The starting design is a 67-residue minibinder modelled against HypA, a nickel metallochaperone for hydrogenase maturation from Nitrospira sp. Every structure and binding outcome here is computed, not measured.

Target sequence, possibly one domain of the protein: MHELQLLQQVVRIVDEQCRKFPDHKLSMIHLTIGSHSHLASHSLEELQDTFQFASKGTSLESATLKIHTHVTHGTCQSCHTSLTYLSDALSCSQCGSVDISWDAHPELVITGLEFLERTIR

Starting binder: PLILSIELNPEGYDEERDEAIFNAILRLRDSDGREYEVRGKYLVREDGARLLFDSPEQAERYLEAIQ

Co-folded model of the target and the binder:
């Protein structure tokens, strides 16, 4: 619930930025989410449906949302094994240590906004 | 001008203003192809969002980039 609200907040942010470019129409939004993000626990269909609902009445209503996943990696500080973030397993799969250094990544990145010109000549 | 990316990290919530707070890094390209990095915060309410810049220099960069 709260995590889908985050997507609604992203829509409001993008809408505010689109207002700065009134001569262009937003056509596509590229969104990259980290595998550690709460948004990553939802299916692509849930995210697309939430976006469509939240975008009604905004400049984003006719835009396409493209969702990309960034796999979050880490290193066990006890045995130095390379690890992939799994939301239900927060200990090293090799040695059981909880001392893991996770690579920093923003929870959410808008990695691209694509526009069409309002007037085509 | 283009917005190349917007990095967002939740920072907190202001209960008195009913605003979610995000740290933001915007990367933009102006019409001459120059790229800018602008730092600020998005304050998000039910009725919309607004961007506060980390400094007057950041606001100036933003205004230059969106021409």
């Amino acid at each position: 619930m709260h995590e889908l609200q985050l997507l609604q907040q992203v829509v409001r942010i993008v809408d505010e930025q689109c207002r700065k470019f009134p001569d262009h129409k937003l056509s596509m939004i590229h969104l990259t989410i980290g595998s550690h993000s709460h948004l990553a626990s939802h299916s692509l269909e849930e995210l697309q449906d939430t976006f469509q609902f939240a975008s009604k009445g905004t400049s984003l209503e006719s835009a396409t949302l493209k969702i990309h996943t960034h796999v979050t990696h880490g290193t066990c500080q006890s045995c130095h094994t390379s690890l992939t973030y799994l939301s239900d397993a927060l200990s090293c799969s090799q040695c059981g240590s909880v001392d893991i250094s996770w690579d920093a990544h923003p929870e959410l990145v808008i990695t691209g906004l694509e526009f069409l010109e309002r007037t085509i000549r | 001008p283009l917005i190349l990316s917007i990095e967002l990290n939740p920072e907190g919530y202001d209960e008195e203003r009913d605003e979610a707070i995000f740290n933001a890094i915007l990367r933009l390209r102006d019409s001459d192809g120059r790229e800018y990095e602008v730092r600020g915060k998005y304050l998000v309410r039910e009725d919309g969002a607004r961007l506060l810049f980390d400094s007057p220099e950041q606001a100036e960069r933003y205004l230059e980039a969106i021409q």

The binder lays its first strand alongside a target strand, with backbone hydrogen bonds from its I6 and L8 to target I110 and L108. Its sheet covers a target helix, where binder F22, Y42, V44 and A49 surround target I13. Binder P1, I3 and I66 meet target F21. All mutations are in the binder, and the starting design serves as the current lead until a trial betters it.

What does P10E/A20R do, given that binder P10 rests against target E107 and binder A20 only grazes target Q9?

Result: The predicted loss is large, and the model cannot place the variant reliably. Glutamate at position 10 would bring negative charge toward target E107, while arginine needs much more room than alanine. Either could unsettle the interface.

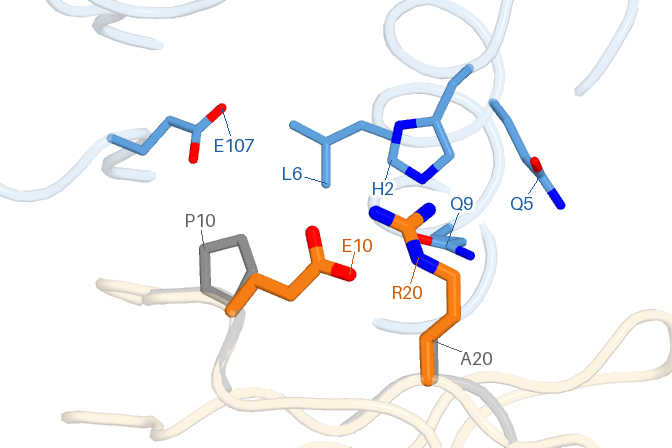
P10E/A20R is laid onto the earlier pose near target L6, Q9 and E107, with old side chains gray, new ones orange and target residues blue. These views use one predicted model apiece and draw its polar contacts as dashes; the text goes by what most predictions agree on, which may be fewer bonds.

How does I6Q/A49V fare, when binder I6 lies against target I110 and binder A49 touches target R12 and I13?

Result: Predicted affinity is much lower, with no dependable binding arrangement. Glutamine puts a polar group at a hydrophobic contact, and branched valine may crowd the target helix. Their effects cannot be separated.

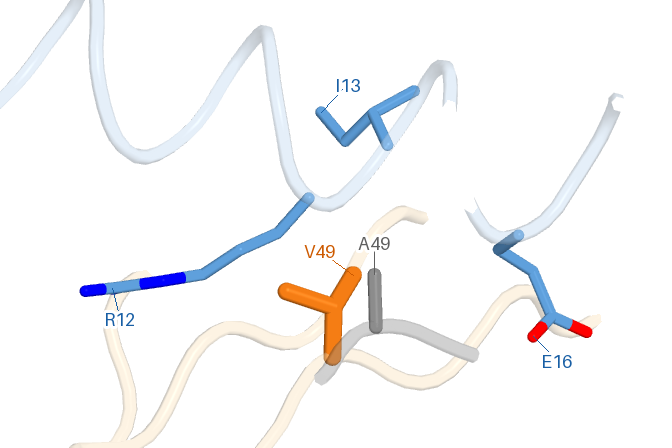
A49V is laid onto the earlier pose beside target R12, I13 and E16.

What comes of L2F/S5E/R45N? Binder L2 has no lasting contact, S5 brushes target V109, I110 and T111, and binder R45 skims target R12.

Result: The variant is predicted to bind better, and all three mutations enter the current lead. Binder E5 settles against target V109, N45 makes a hydrogen bond involving backbone with target R12, and binder F2 lightly touches target L113. Removing a positive charge near R12 may help, though no mutation is tested alone.

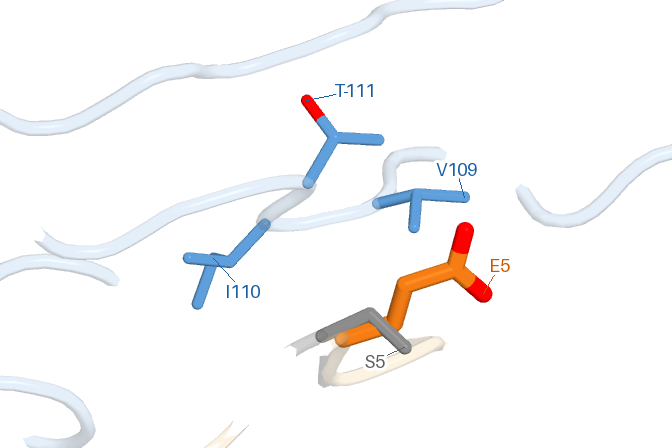
S5E is shown with target V109, I110 and T111.

What happens with P1Q/A49P, where binder P1 leans on target F21 and binder A49 on target R12 and I13?

Result: The calculation strongly disfavors the pair. Binder Q1 gives up target F21 and only grazes E114 and F115. Binder P49 keeps the alanine's contacts and adds target E16, while binder E46 gains a backbone hydrogen bond to target R12. Losing the F21 contact may outweigh these additions, or proline may strain the binder's fourth strand.

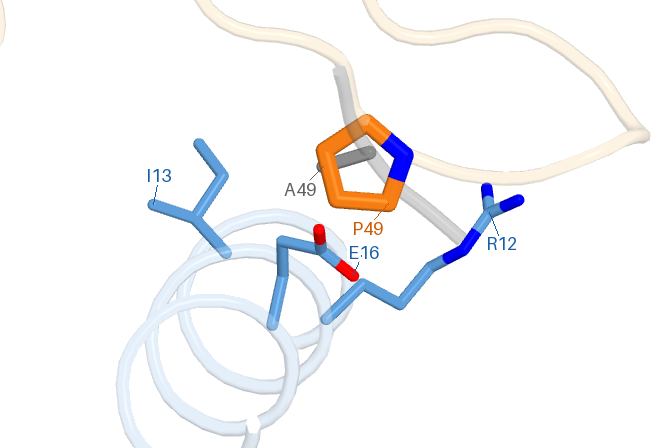
A49P is shown with target R12, I13 and E16.

How does the first strand take E7I/L8E? Binder E7 contacts target P106 and V109, while binder L8 touches target I13 and L108 and pairs with the backbone of E107 and L108.

Result: The variant is far inferior by the score, and its position on the target is uncertain. A plausible cause is that glutamate brings charge into the hydrophobic site that leucine fills, although E7I may contribute.

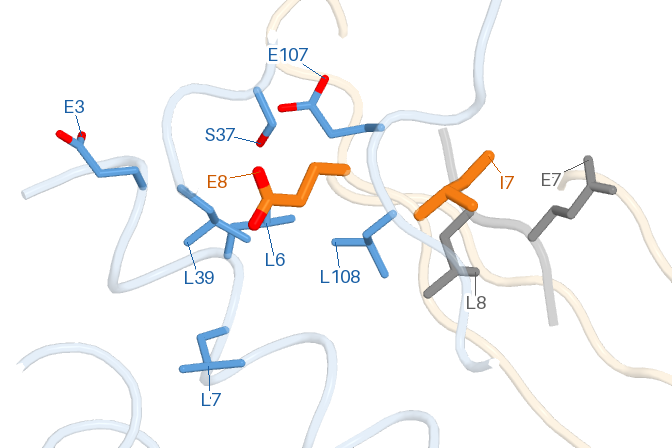
L8E and E7I are laid onto the earlier pose near target L6, L7, E107 and L108.

What follows from I6Y/E7Q/E46N, with binder I6 paired to target I110, E7 against target P106 and V109, and binder E46 just reaching target R12?

Result: The design is predicted to bind much worse, and no trustworthy complex emerges. Tyrosine may be too bulky where the strands meet. The other mutations each remove a negative charge and could also matter.

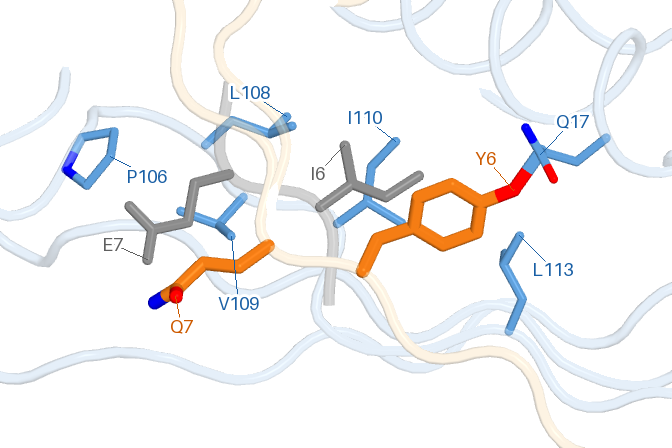
I6Y and E7Q are shown with target P106, L108, V109, I110 and L113.

What is the effect of I3D/I6L/L8R? Binder I3 touches target Q17 and L113, I6 sits on target I110, and L8 contacts target I13 and L108.

Result: Predicted affinity falls sharply, and the model finds no convincing placement. Two hydrophobic contacts become charged, which probably makes burying them costly. The milder I6L cannot be judged in this company.

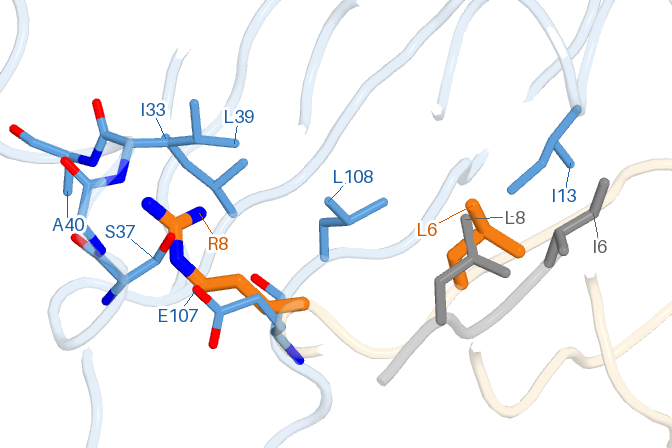
L8R and I6L are laid onto the earlier pose near target I13, L39, E107 and L108.

How about I6W/S31W, which replaces the binder isoleucine against target I110 and a binder loop serine that makes no regular contact?

Result: This is a large predicted loss, leaving the binding arrangement unresolved. Tryptophan at position 6 may be too large to let the strands pair, although an effect of W31 on the binder's loop cannot be excluded.

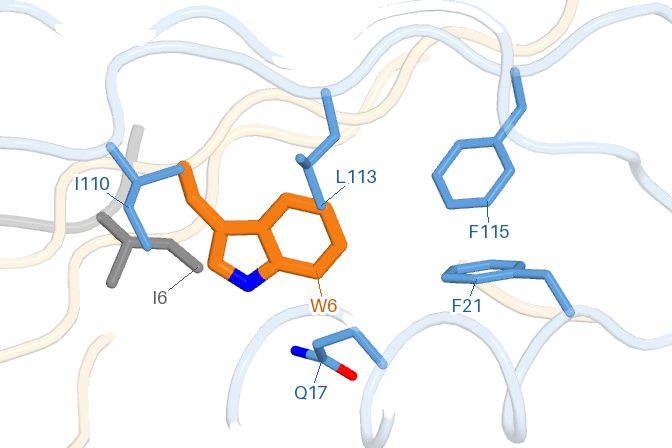
I6W is shown with target Q17, F21, I110, L113 and F115.

What does G12D/F53Y change, given that neither binder residue keeps in contact with the target?

Result: Predicted affinity is higher, and the pair joins the current lead. Binder D12 stays clear of the target, and Y53 lightly touches target K20. Binder Y42 trades its packing against target Q17 for packing and a hydrogen bond with E16. The benefit may come indirectly, through a shift in how the sheet sits.

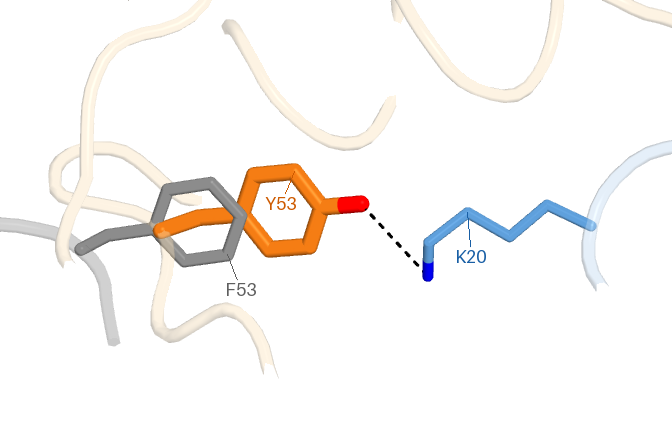
F53Y is shown with target K20.

Where does E5A/F22Y/Y53F lead? Binder E5 now rests on target T111, F22 lies against target L6, Q9 and I13, and Y53 grazes target K20.

Result: The calculation disfavors it heavily. Binder Y22 hydrogen-bonds to target Q9 but loses the phenylalanine's packing. Binder A5 only brushes the target strand, F53 loses touch, and F2 loses a backbone hydrogen bond that the current lead makes with target F115. The hydroxyl at position 22 may suit this largely hydrophobic patch poorly, but the cost could be shared.

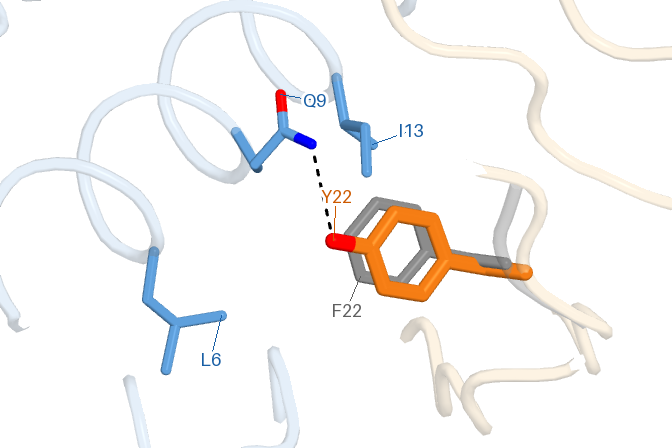
F22Y is shown with target L6, Q9 and I13.

What about L4Q/V44W? In the current lead, binder L4 contacts target Q17 and L113 and pairs with the L113 backbone, while binder V44 meets target Q9, R12 and I13.

Result: The variant scores as markedly inferior and cannot be docked with confidence. Glutamine probably weakens a hydrophobic contact, and tryptophan may not fit where valine meets the helix.

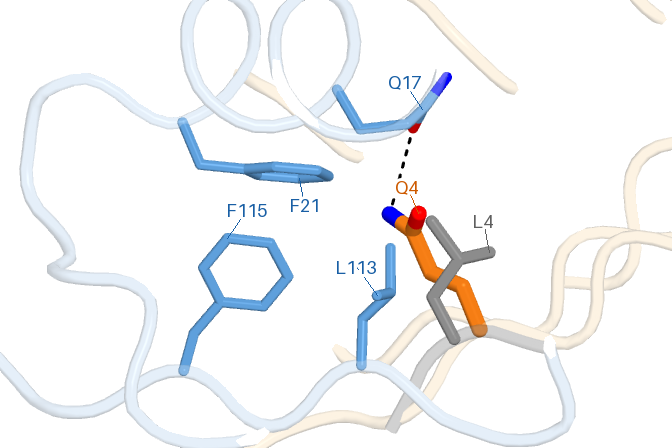
L4Q is shown with target Q17, F21, L113 and F115.

How does F2K/Y53F compare, when binder F2 nestles against target F21, H24 and F115 and pairs with the F115 backbone, and Y53 skims target K20?

Result: Predicted affinity is lower. Neither new residue holds a contact, and binder L4 loses its packing and backbone bond. Binder P1 and I3 return to target F21, with I3 also at Q17, much as in the starting design. This suggests that the ring at position 2 helps set the alignment of the strand's end.

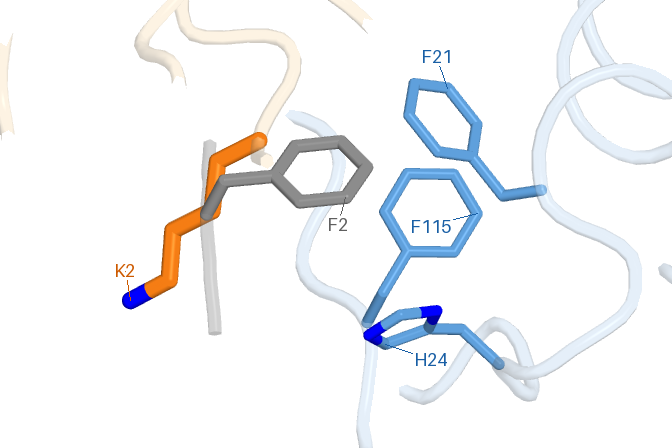
F2K is shown with target F21, H24 and F115.

What results from L4Y/I66K, with binder L4 against target Q17 and L113, and binder I66 against target K20 and F21?

Result: The model predicts much worse binding. Binder Y4 merely brushes the target strand, and the backbone bonds from binder positions 2 and 4 disappear. Binder K66 keeps target F21 and hydrogen-bonds to the K20 backbone, while Y42 loses target E16. Tyrosine may be prying the strand end away.

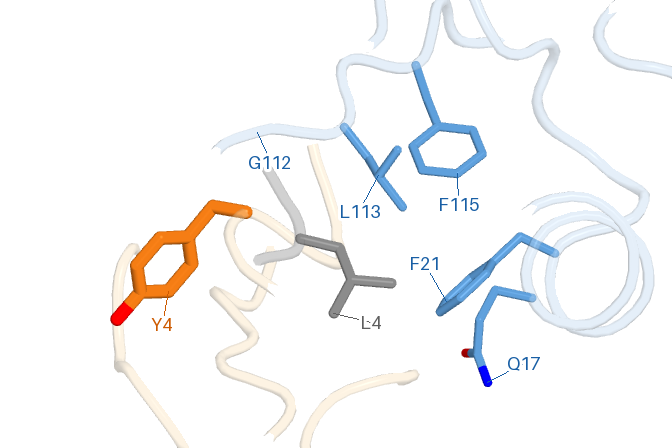
L4Y is shown with target Q17, F21, G112, L113 and F115.

What does E46Q/L52E bring, given that binder E46 only skims target R12 and L52 has no persistent contact?

Result: The pair is favored by the calculation and becomes part of the current lead. Binder Q46 still skims target R12, E52 stays off the target, and binder Y62 loses its hydrogen bond to target Q17. These contacts do not explain the gain.

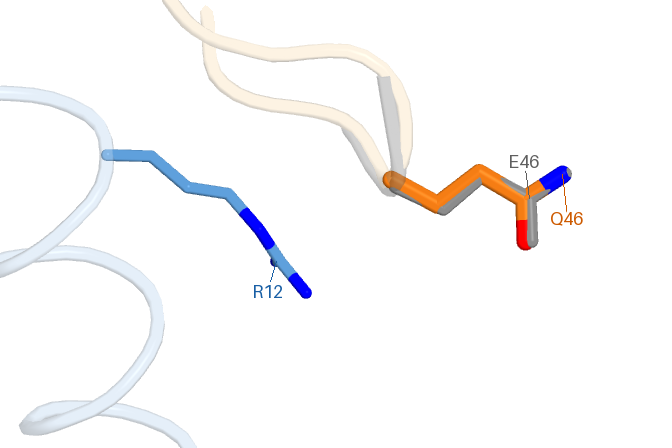
E46Q is shown with target R12.

How does L4F/E5A turn out, where binder L4 sits against target Q17 and L113, and E5 against target T111?

Result: Predicted affinity drops steeply. Binder F4 keeps the leucine's contacts and adds target F21, and A5 still meets T111. Binder N45 and Y62 gain hydrogen bonds, but binder E7, L28 and Y42 lose packing against target P106, F21 and E16, respectively. The larger ring may displace its neighbors, though E5A could share the cost.

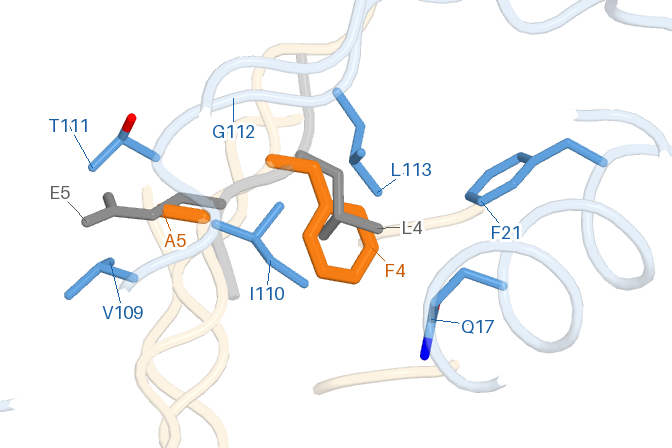
L4F and E5A are shown with target Q17, F21, T111 and L113.

What happens under P1K/L4I, with binder P1 now on target L116 and L4 on target Q17 and L113?

Result: The variant is inferior by the score. Binder K1 keeps L116 and forms a salt bridge with target E114. Binder I4 retains the backbone bond but packs against target F21 and F115 instead. Binder I6 and N45 gain contacts, while N9, F22 and L28 each lose one. Isoleucine's different branching may shift the fit more than the salt bridge can repay.

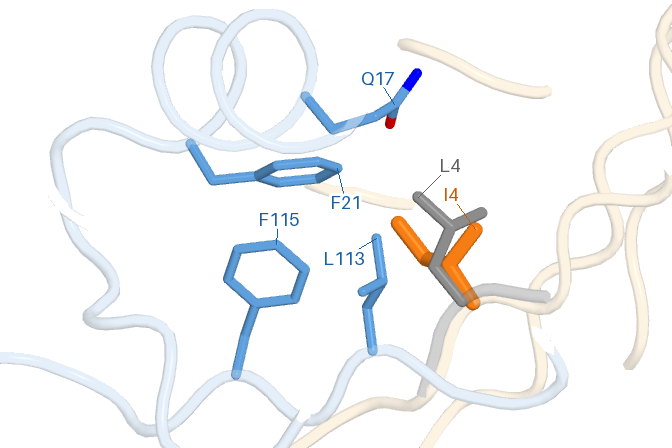
L4I is shown with target Q17, F21, L113 and F115.

How does E5K/L8A perform, when binder E5 touches target T111 and L8 touches target I13?

Result: The predicted loss is large. Binder K5 keeps T111, but A8 loses I13 and only grazes the target strand. Contacts elsewhere rearrange, with binder F2 no longer packing against target F115. Alanine probably leaves a hydrophobic gap, and the charge reversal may add to the cost.

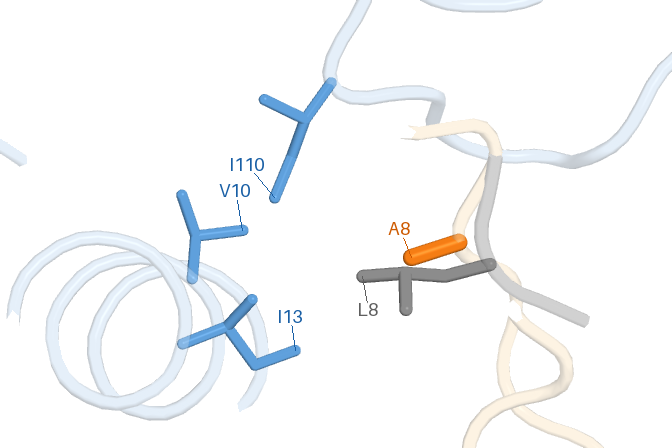
L8A is shown with target V10, I13 and I110.

What is the outcome of L26I/Q46E/R50E? Binder L26 brushes target Q17, Q46 brushes target R12, and R50 makes no sustained contact.

Result: The design is predicted to bind worse. The mutated positions keep the same slight or absent contacts, while binder L4, I6 and N45 gain contacts with target F21, Q17 and R12, respectively. The interface offers no clear reason for the loss.

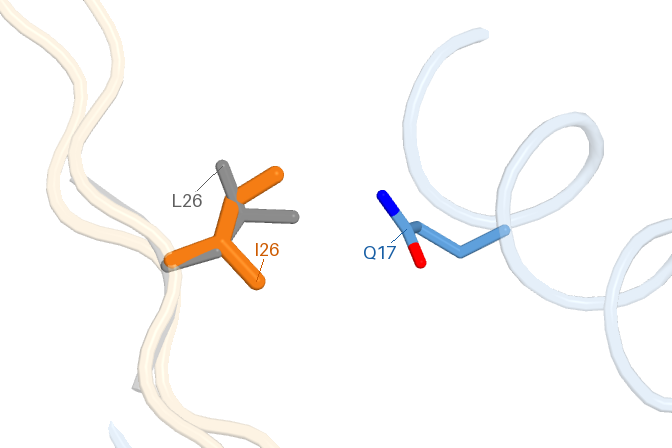
L26I is shown with target Q17.

The best design overall carries L2F/S5E/G12D/R45N/E46Q/L52E/F53Y. It is predicted to bind far better than the starting design, with a confidently modelled interface.

Final binder: PFILEIELNPEDYDEERDEAIFNAILRLRDSDGREYEVRGKYLVNQDGARLEYDSPEQAERYLEAIQ

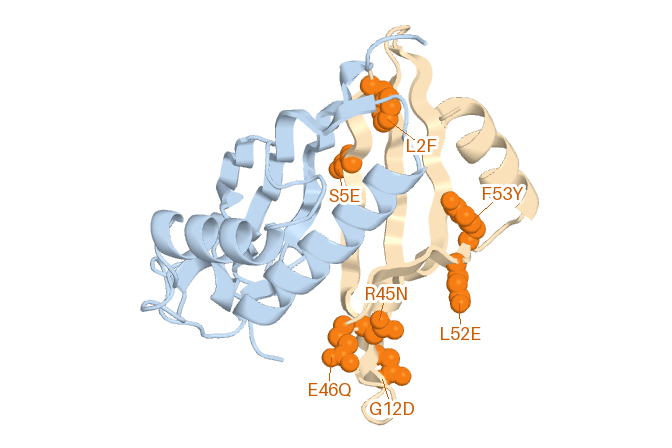
The final complex shows the target in pale blue and the binder in pale orange, with side chains that differ from the start as orange spheres.

For this target, the predictions favor a binder strand that pairs through positions 2, 4 and 6 with the backbone of target F115, L113 and I110. They favor an aromatic ring at position 2 against target F21, H24 and F115, and medium-sized aliphatic side chains along the strand: leucine at 4, isoleucine at 6 and leucine at 8. Over the target helix, the preferred design has binder F22 at target L6 and Q9, compact V44 and A49 at target R12 and I13, and Y42 hydrogen-bonding to target E16 and Q17. Binder L28 and I66 cover target F21.

The calculations disfavor variants with charged, polar or aromatic replacements at binder positions 4, 6 and 8, as well as those that shrink position 8 or enlarge 44 or 49. Polar changes are better accommodated at the margins, such as positions 45, 46 and 52, and extra contacts do not by themselves raise predicted affinity. Because every trial combines mutations, these preferences for individual positions remain inferences.